Biochemist: This site sets hydrophobic side chains on a beta sheet and its loops among polar and charged ones. How does a binder cover the greasy parts while still satisfying their neighbours? The target is a DUF4440 domain-containing protein, and we start from a 67-residue minibinder.

Target: MGASTAAMIRTARARDTGPPRNRISCLYTMAWMRSKGRPHDRNLMREDEQQIHMLFDAGDRALMAADIDALDRVFAEDYVQYDPAGQAFTKQEVLNNLRSGKTRYPVIVSTRREIRLFANFAIVHGSESDEVEAEGKRFAVRYLYMDVVCKRDGRWQIVGSQLVKPEDKEYS

Starting binder: MRFMRLRDLLRLLEENDDITIRVESVKDGDRRTLDVRVVSPNDPDVTLRFDMDSDDLDNVEVIEVDE

Backbone model:
Amino acid sequence: MGASTAAMIRTARARDTGPPRNRISCLYTMAWMRSKGRPHDRNLMREDEQQIHMLFDAGDRALMAADIDALDRVFAEDYVQYDPAGQAFTKQEVLNNLRSGKTRYPVIVSTRREIRLFANFAIVHGSESDEVEAEGKRFAVRYLYMDVVCKRDGRWQIVGSQLVKPEDKEYS
Amino acid sequence: MRFMRLRDLLRLLEENDDITIRVESVKDGDRRTLDVRVVSPNDPDVTLRFDMDSDDLDNVEVIEVDE
């Protein structure tokens, strides 16, 4: 989960393009991902990696439902989010933007989620295809993210995020 | 500054429950990194630097910042 309500509004341009092409693509992506994960799962898959996947799935569900209490549990109290321009937002700024109701995420599809464990913290490098409703418009957004997660008191939480727009990657 | 082997850092992390993690996004020239600073009371701070554009998460820089 790398979606940010504040950063997404500032950096995304709303497009009034209607067709549900994203819905068809999302269904195909989900079917492909299920196929990849079933018959070749390693017997040695680590409990921590499984818990991190569950954390991100819960975060995606909470964001789509605008469930602030659930997101409060997903983000560490010292959570910091960096938008594509490098601006930092606190946990409360991110939650307040969603709490205001100005932004909704009716669709979130994780298209990549790569995890690297370092004992009690991990790096998650991934991408999303989202549908966002903001400022009276609904539009599709794709972005890349890198998240830092940490296990504190037996529980994984997201401690930091850097978001990247795909078009900015082409010019950097 | 002084470099630490990744294996030694992983051992430090496993041995200490009082480690604090701080995250910072850094732009270094044309490169963007996500820096993870590991702070402990008994050891120097160590920074892990992750390149946002790298496809290999095992390719990480380890930097000590308070020595």

Structural biologist: The binder meets it with a helix, three strands and their loops. All the structures and effects we discuss are computed, not measured.

Biochemist: Is Leu6Phe + Val23Leu + Glu24Gly something I'd regret ordering? Binder Leu6 rests on target Phe118. Val23 contacts target Val148, Val159 and Gly160 and hydrogen-bonds through its backbone to Tyr82, which Glu24 grazes.

Structural biologist: Probably; predicted binding is much worse, with no reliable pose. Leucine may crowd the site, or glycine loosen the strand, but the mutations can't be separated.

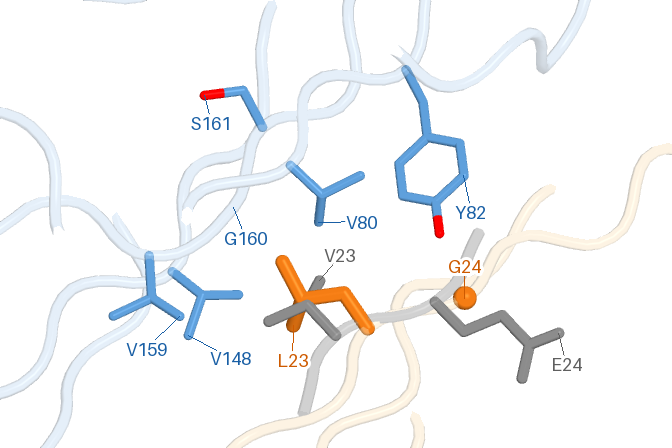
Val23Leu + Glu24Gly near target Tyr82, Val148 and Val159, with old side chains gray, new ones orange and target residues blue. Dashes in these pictures mark polar contacts in a single prediction; the text goes by what most predictions agree on, which may be fewer bonds.

Biochemist: What happens if we go with Leu57Pro? That loop leucine lies against target Glu114, Arg116 and His125.

Structural biologist: Predicted binding weakens. The pose moves, and Pro57 keeps only a backbone hydrogen bond to Arg116. Its ring probably can't replace leucine's packing.

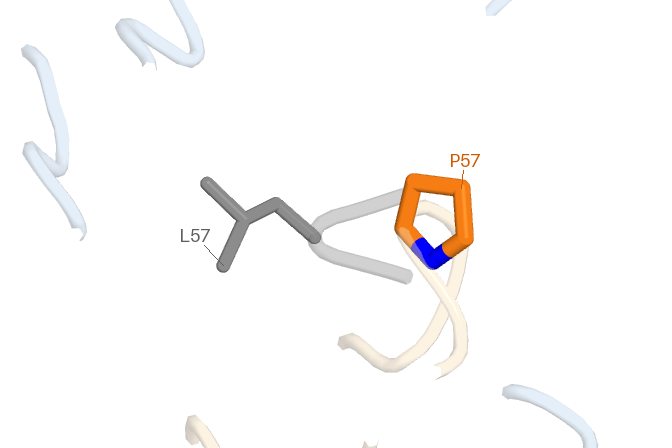
Leu57Pro, with no target residue close enough to draw.

Biochemist: Suppose Ser25Asp + Asp51Glu + Asp58Leu were introduced. Ser25 touches target Tyr82 and hydrogen-bonds to Gln162, Asp51 brushes Met146, and Asp58 forms a salt bridge with Arg116.

Structural biologist: Binding would likely weaken greatly, and the placement becomes uncertain. Leucine can't form that salt bridge, though either other mutation could also contribute.

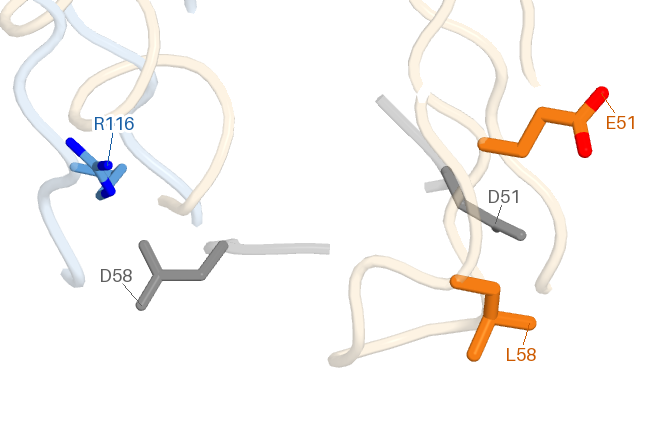
Asp58Leu and Asp51Glu, with target Arg116.

Biochemist: Does Leu6Val + Leu34Met + Met52Trp improve or worsen binding? Leu6 meets target Phe118. Leu34 and Met52 share target Met146 and Gln162, and Leu34 also reaches Val148.

Structural biologist: It worsens predicted binding sharply, leaving no dependable pose. Two mutations alter the same patch, so crowding is plausible.

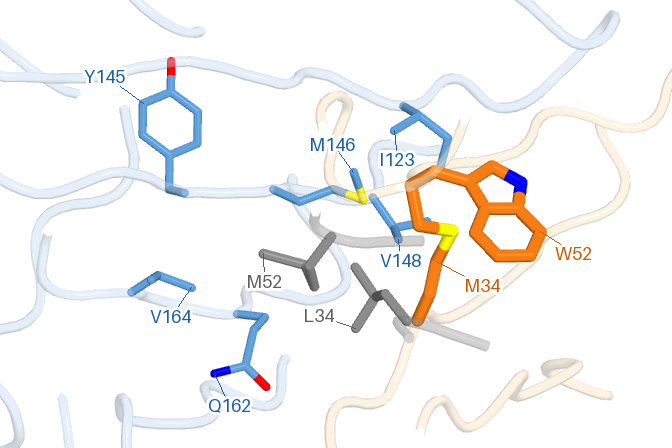
Met52Trp and Leu34Met near target Met146, Val148 and Gln162.

Biochemist: Should I prioritize Met52Trp alone, changing just that loop contact with target Met146 and Gln162?

Structural biologist: No; predicted binding falls steeply, again without a settled pose. Tryptophan is enough by itself, probably because its rigid double ring can't fit where flexible methionine does.

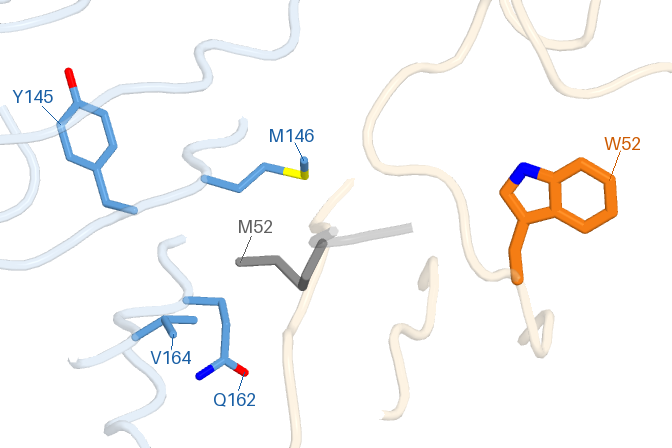
Met52Trp beside target Met146 and Gln162.

Biochemist: Predict the consequence of Met52Phe, a smaller ring against the same target pair.

Structural biologist: Probably weaker engagement, though less drastically. Phe52 keeps both contacts and adds target Tyr145, Val164 and Lys169, but the binder shifts. Accommodating the ring may cost more than the extra contacts return.

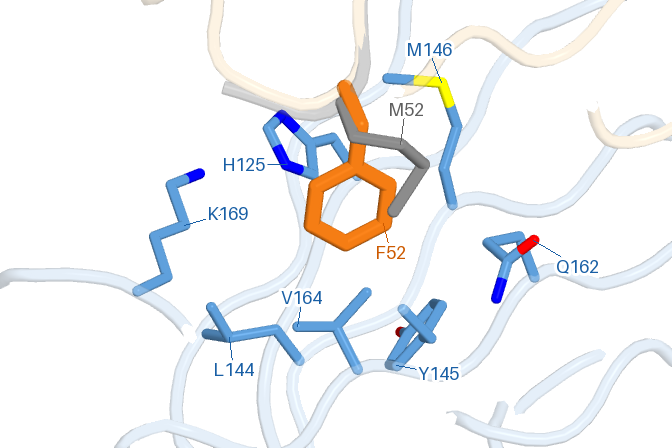
Met52Phe among target Tyr145, Met146, Gln162, Val164 and Lys169.

Biochemist: Would I regret Leu10Ile + Leu34Ile + Asp58Tyr? Leu10 sits on target Phe118, Leu34 covers Met146, Val148 and Gln162, and Asp58 pairs with Arg116.

Structural biologist: Probably; predicted binding drops. In the altered pose, Ile10 hardly reaches Phe118, Ile34 loses Val148, and binder Phe50 leaves Met146. Tyr58 trades the salt bridge for packing against target Met30, Met33 and Arg116. Any of those losses could matter.

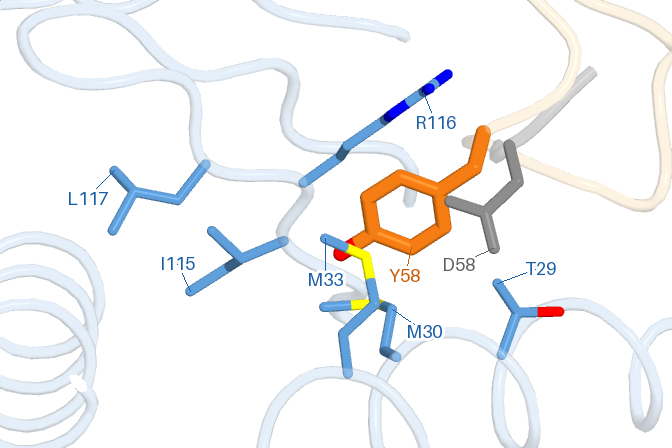
Asp58Tyr near target Met30, Met33 and Arg116.

Biochemist: What happens with Ser25Thr, where serine touches target Tyr82 and hydrogen-bonds to Gln162?

Structural biologist: Binding is predicted to weaken, and the pose is unreliable. Threonine keeps the hydroxyl, so I infer that its added methyl fits poorly.

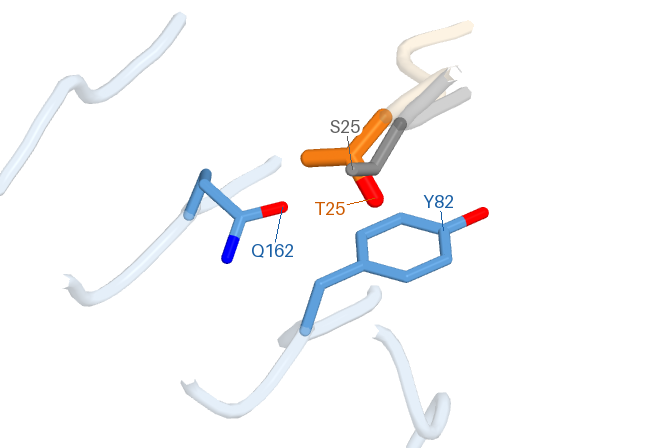
Ser25Thr with target Tyr82 and Gln162.

Biochemist: Suppose we introduce Leu13Phe. This helix leucine leans on target Phe118 and Phe121.

Structural biologist: Binding would probably weaken. Phe13 touches both rings in a shifted pose, so the contacts alone don't explain the decline.

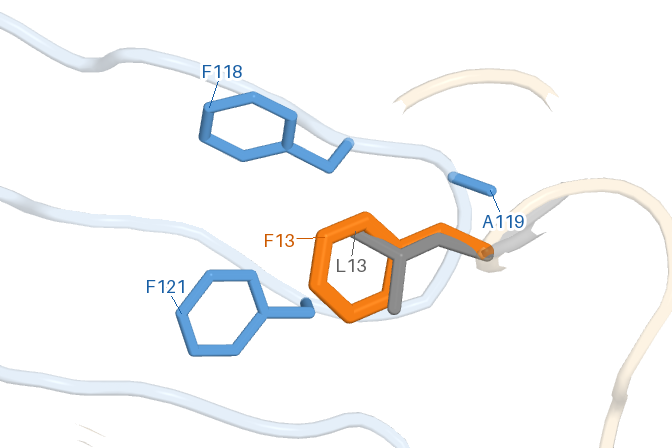
Leu13Phe near target Phe118, Ala119 and Phe121.

Biochemist: Can you tell me whether Ser25Leu, replacing the serine at target Tyr82 and Gln162, helps or hurts?

Structural biologist: It hurts predicted binding badly, and no trustworthy pose emerges. Leucine adds bulk and removes the hydroxyl. Together with threonine, that suggests a tight, polar spot.

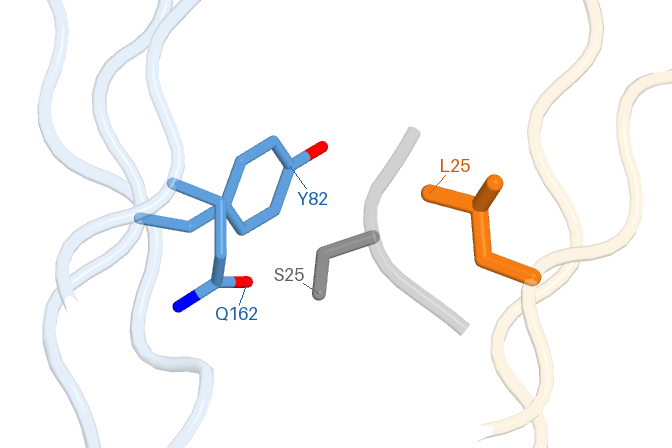
Ser25Leu with target Tyr82 and Gln162.

Biochemist: Should I prioritize Met52Leu, again at the methionine touching target Met146 and Gln162?

Structural biologist: Yes; predicted binding rises, making this the best design so far. Leu52 keeps both partners. As the pose adjusts, binder Leu13 gains target Ala119, while binder Arg32 loses Gln162 and Leu34 loses Val148. Compact leucine may fill the space with less flexibility than methionine and less bulk than a ring. We carry it forward.

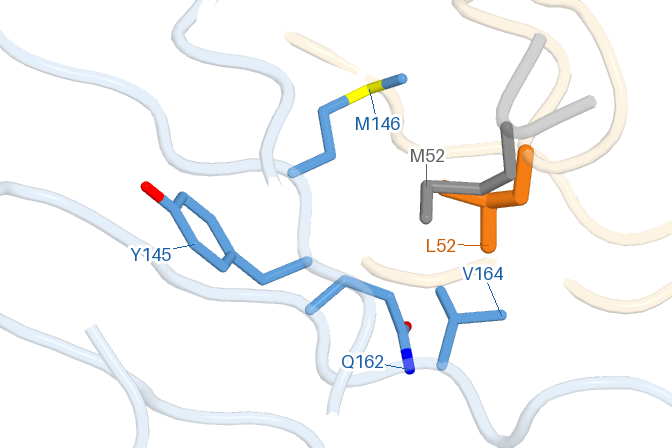
Met52Leu beside target Tyr145, Met146, Gln162 and Val164.

Biochemist: On that background, predict the consequence of Leu6Lys + Glu24Asp + Asp51Ser. Leu6 contacts target Phe118, while the two acids skim Tyr82 and Met146, respectively.

Structural biologist: Probably far weaker engagement, with no clear placement. A charge may suit Phe118 poorly, and aspartate and serine may destabilize their strands. Neither idea is tested alone.

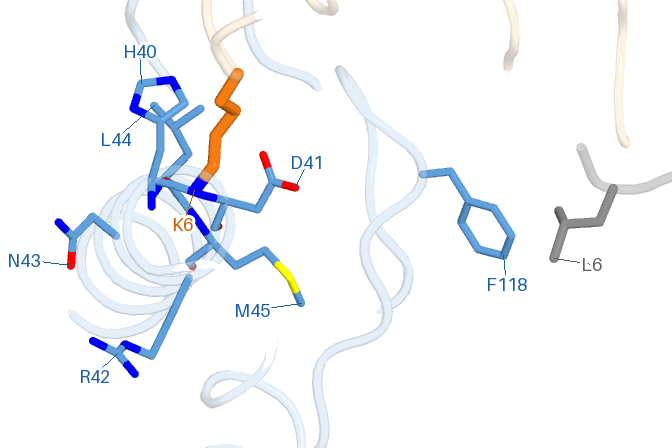
Leu6Lys near target Arg42, Leu44 and Phe118.

Biochemist: Would I regret Val23Gly + Phe50Leu + Asp55Gly? Val23 covers target Val148, Val159 and Gly160. Phe50 spans Phe118, Ile123 and Met146, and Asp55 lightly touches Arg112, Glu114 and His125.

Structural biologist: Probably; predicted binding is far below the best design so far, with no credible pose. Two hydrophobic contacts shrink while glycines add flexibility, and either could be responsible.

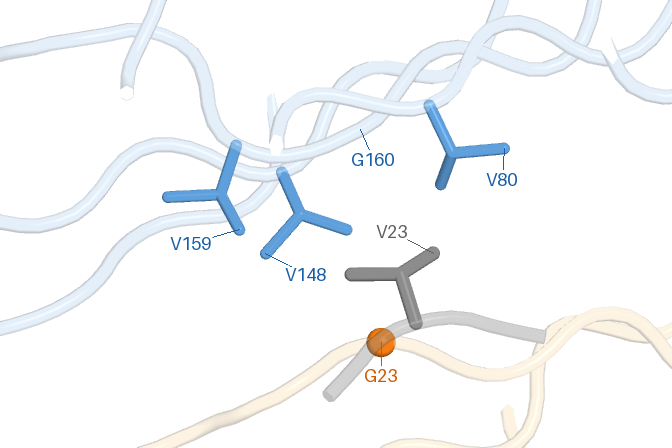
Val23Gly near target Val148, Val159 and Gly160.

Biochemist: What happens with Glu14Ser + Phe50Leu + Asp55Ser? Glu14 now just grazes target Ala119, and Phe50 and Asp55 sit as before.

Structural biologist: Predicted binding gets much weaker. Leu50 keeps Ile123 and Met146 but loses Phe118, Ser14 has no stable partner, and Ser55 only brushes His125. The binder repositions, gaining and losing contacts elsewhere. The missing ring is a plausible cause, but it isn't isolated.

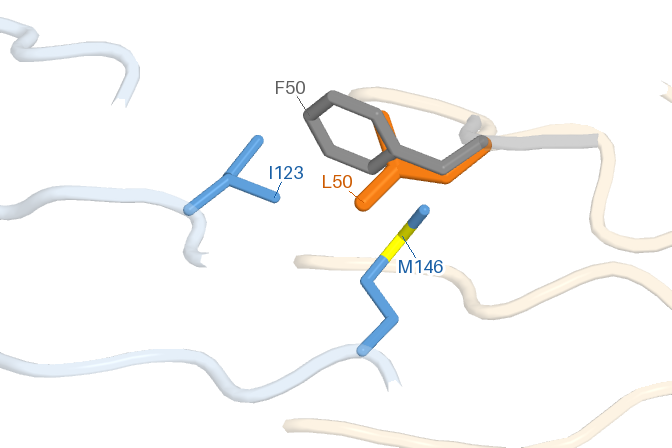
Phe50Leu with target Ile123 and Met146.

Biochemist: Suppose Ser25Asp + Leu57Arg + Asp58Val were introduced. Ser25 bonds to target Gln162, while Leu57 and Asp58 both engage Arg116.

Structural biologist: Binding would likely weaken severely, and the pose is unresolved. Removing an acid and adding a positive charge beside Arg116 could cause repulsion, although Asp25 is also suspect.

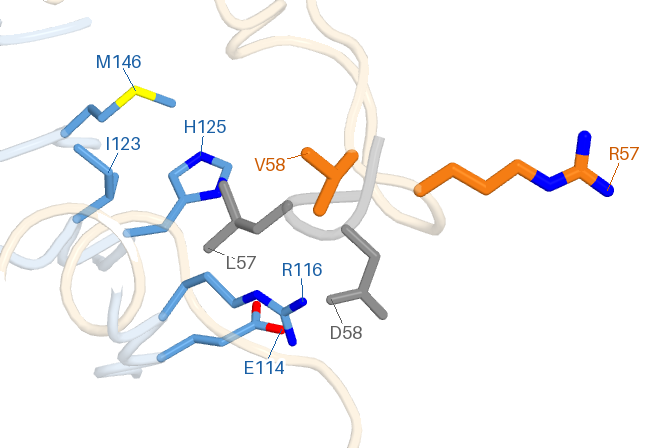
Leu57Arg and Asp58Val near target Glu114, Arg116 and His125.

Biochemist: Does Asn16Ser + Glu24Leu + Leu52Phe improve or worsen things? Asn16 and Glu24 make glancing contact with target Asn120 and Tyr82, respectively, and Leu52 meets Met146 and Gln162.

Structural biologist: It worsens predicted binding considerably, with no convincing pose. That fits the earlier result for Phe52, though the other mutations may add to it.

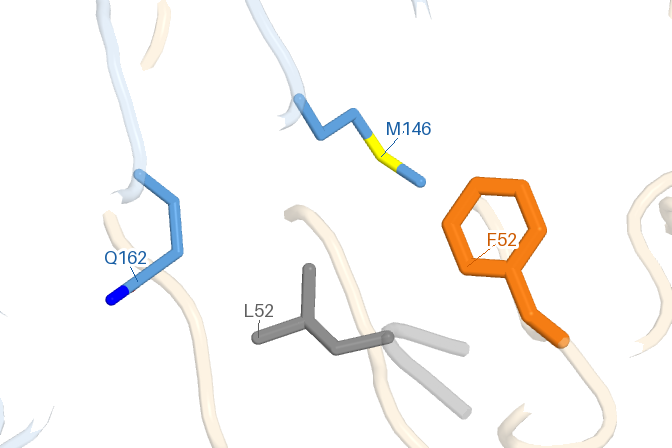
Leu52Phe with target Met146 and Gln162.

Biochemist: Should I prioritize Leu57Ile, swapping isomers against target Glu114, Arg116 and His125?

Structural biologist: No; predicted binding falls. Ile57 keeps those partners and adds target Ile123, but the pose moves and binder Ile21 loses target Cys150. As with proline, leucine's particular shape seems hard to replace.

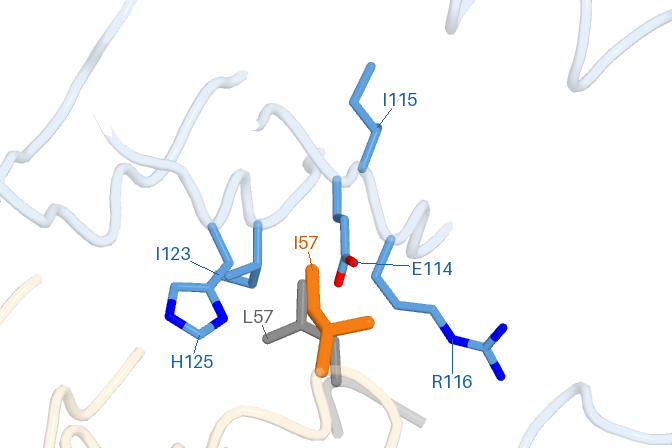
Leu57Ile among target Glu114, Arg116, Ile123 and His125.

Biochemist: Predict the consequence of Ile21Val + Asp53Glu + Val60Phe. Ile21 contacts target Phe121 and Cys150, Asp53 has no consistent partner, and Val60 touches Phe118.

Structural biologist: Probably stronger engagement, so we keep all three. Val21 adds target Val159, Phe60 stays on Phe118, and Glu53 still has no partner. With the pose shifted, binder Ile19 makes a backbone hydrogen bond to target Asn120, and binder Ile19 and Val38 gain Phe121, while Leu10 leaves Phe118. Closer seating around Phe121 may explain it, but no single mutation can take the credit.

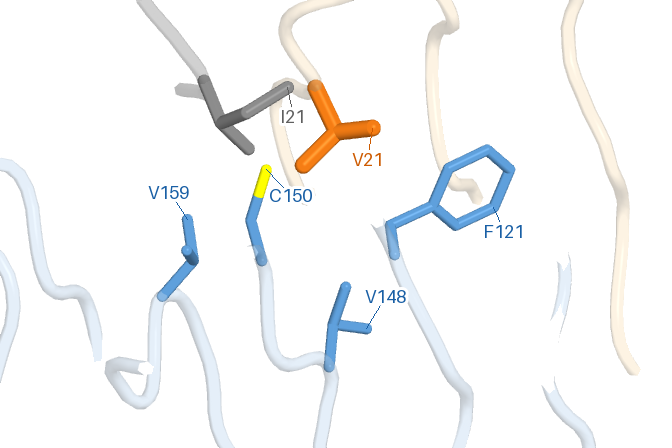
Ile21Val near target Phe121, Val148, Cys150 and Val159.

Biochemist: Which design comes out best overall?

Structural biologist: That variant, carrying Ile21Val + Met52Leu + Asp53Glu + Val60Phe. Its predicted binding is far better than the start's, and its interface is modelled with confidence.

Final binder: MRFMRLRDLLRLLEENDDITVRVESVKDGDRRTLDVRVVSPNDPDVTLRFDLESDDLDNFEVIEVDE

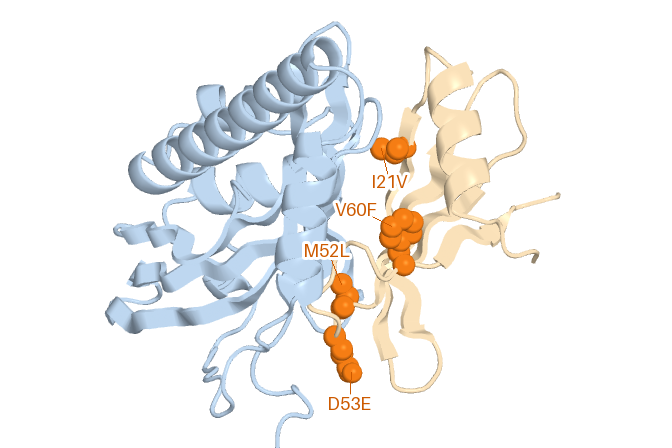
The final complex, with the target pale blue, the binder pale orange and side chains differing from the start as orange spheres.

Biochemist: So what does this target want from a binder?

Structural biologist: The predictions favor hydrophobic cover for target Phe118 and Phe121, supplied by binder Leu13, Ile19, Val21, Val38, Leu48, Phe50 and Phe60. On the target's sheet, binder Val21, Val23 and Val36 cover the patch around Val148 and Val159, while Leu34 and Leu52 meet Met146 and Gln162.

Polar contacts complete the modelled interface: binder Ser25 to target Gln162, Asp58 to Arg116, and backbone hydrogen bonds from Val23 to Tyr82 and Ile19 to Asn120.

The clearest preferences are for small, polar serine at binder position 25 and leucine at 13, 52 and 57. Avoid aromatic rings at 13 and 52, bulkier residues at 25, and proline or isoleucine at 57. Keeping Val23, Phe50 and Asp58 looks prudent, though they only change alongside other mutations. At this site, the predictions seem to reward fit more than added contacts.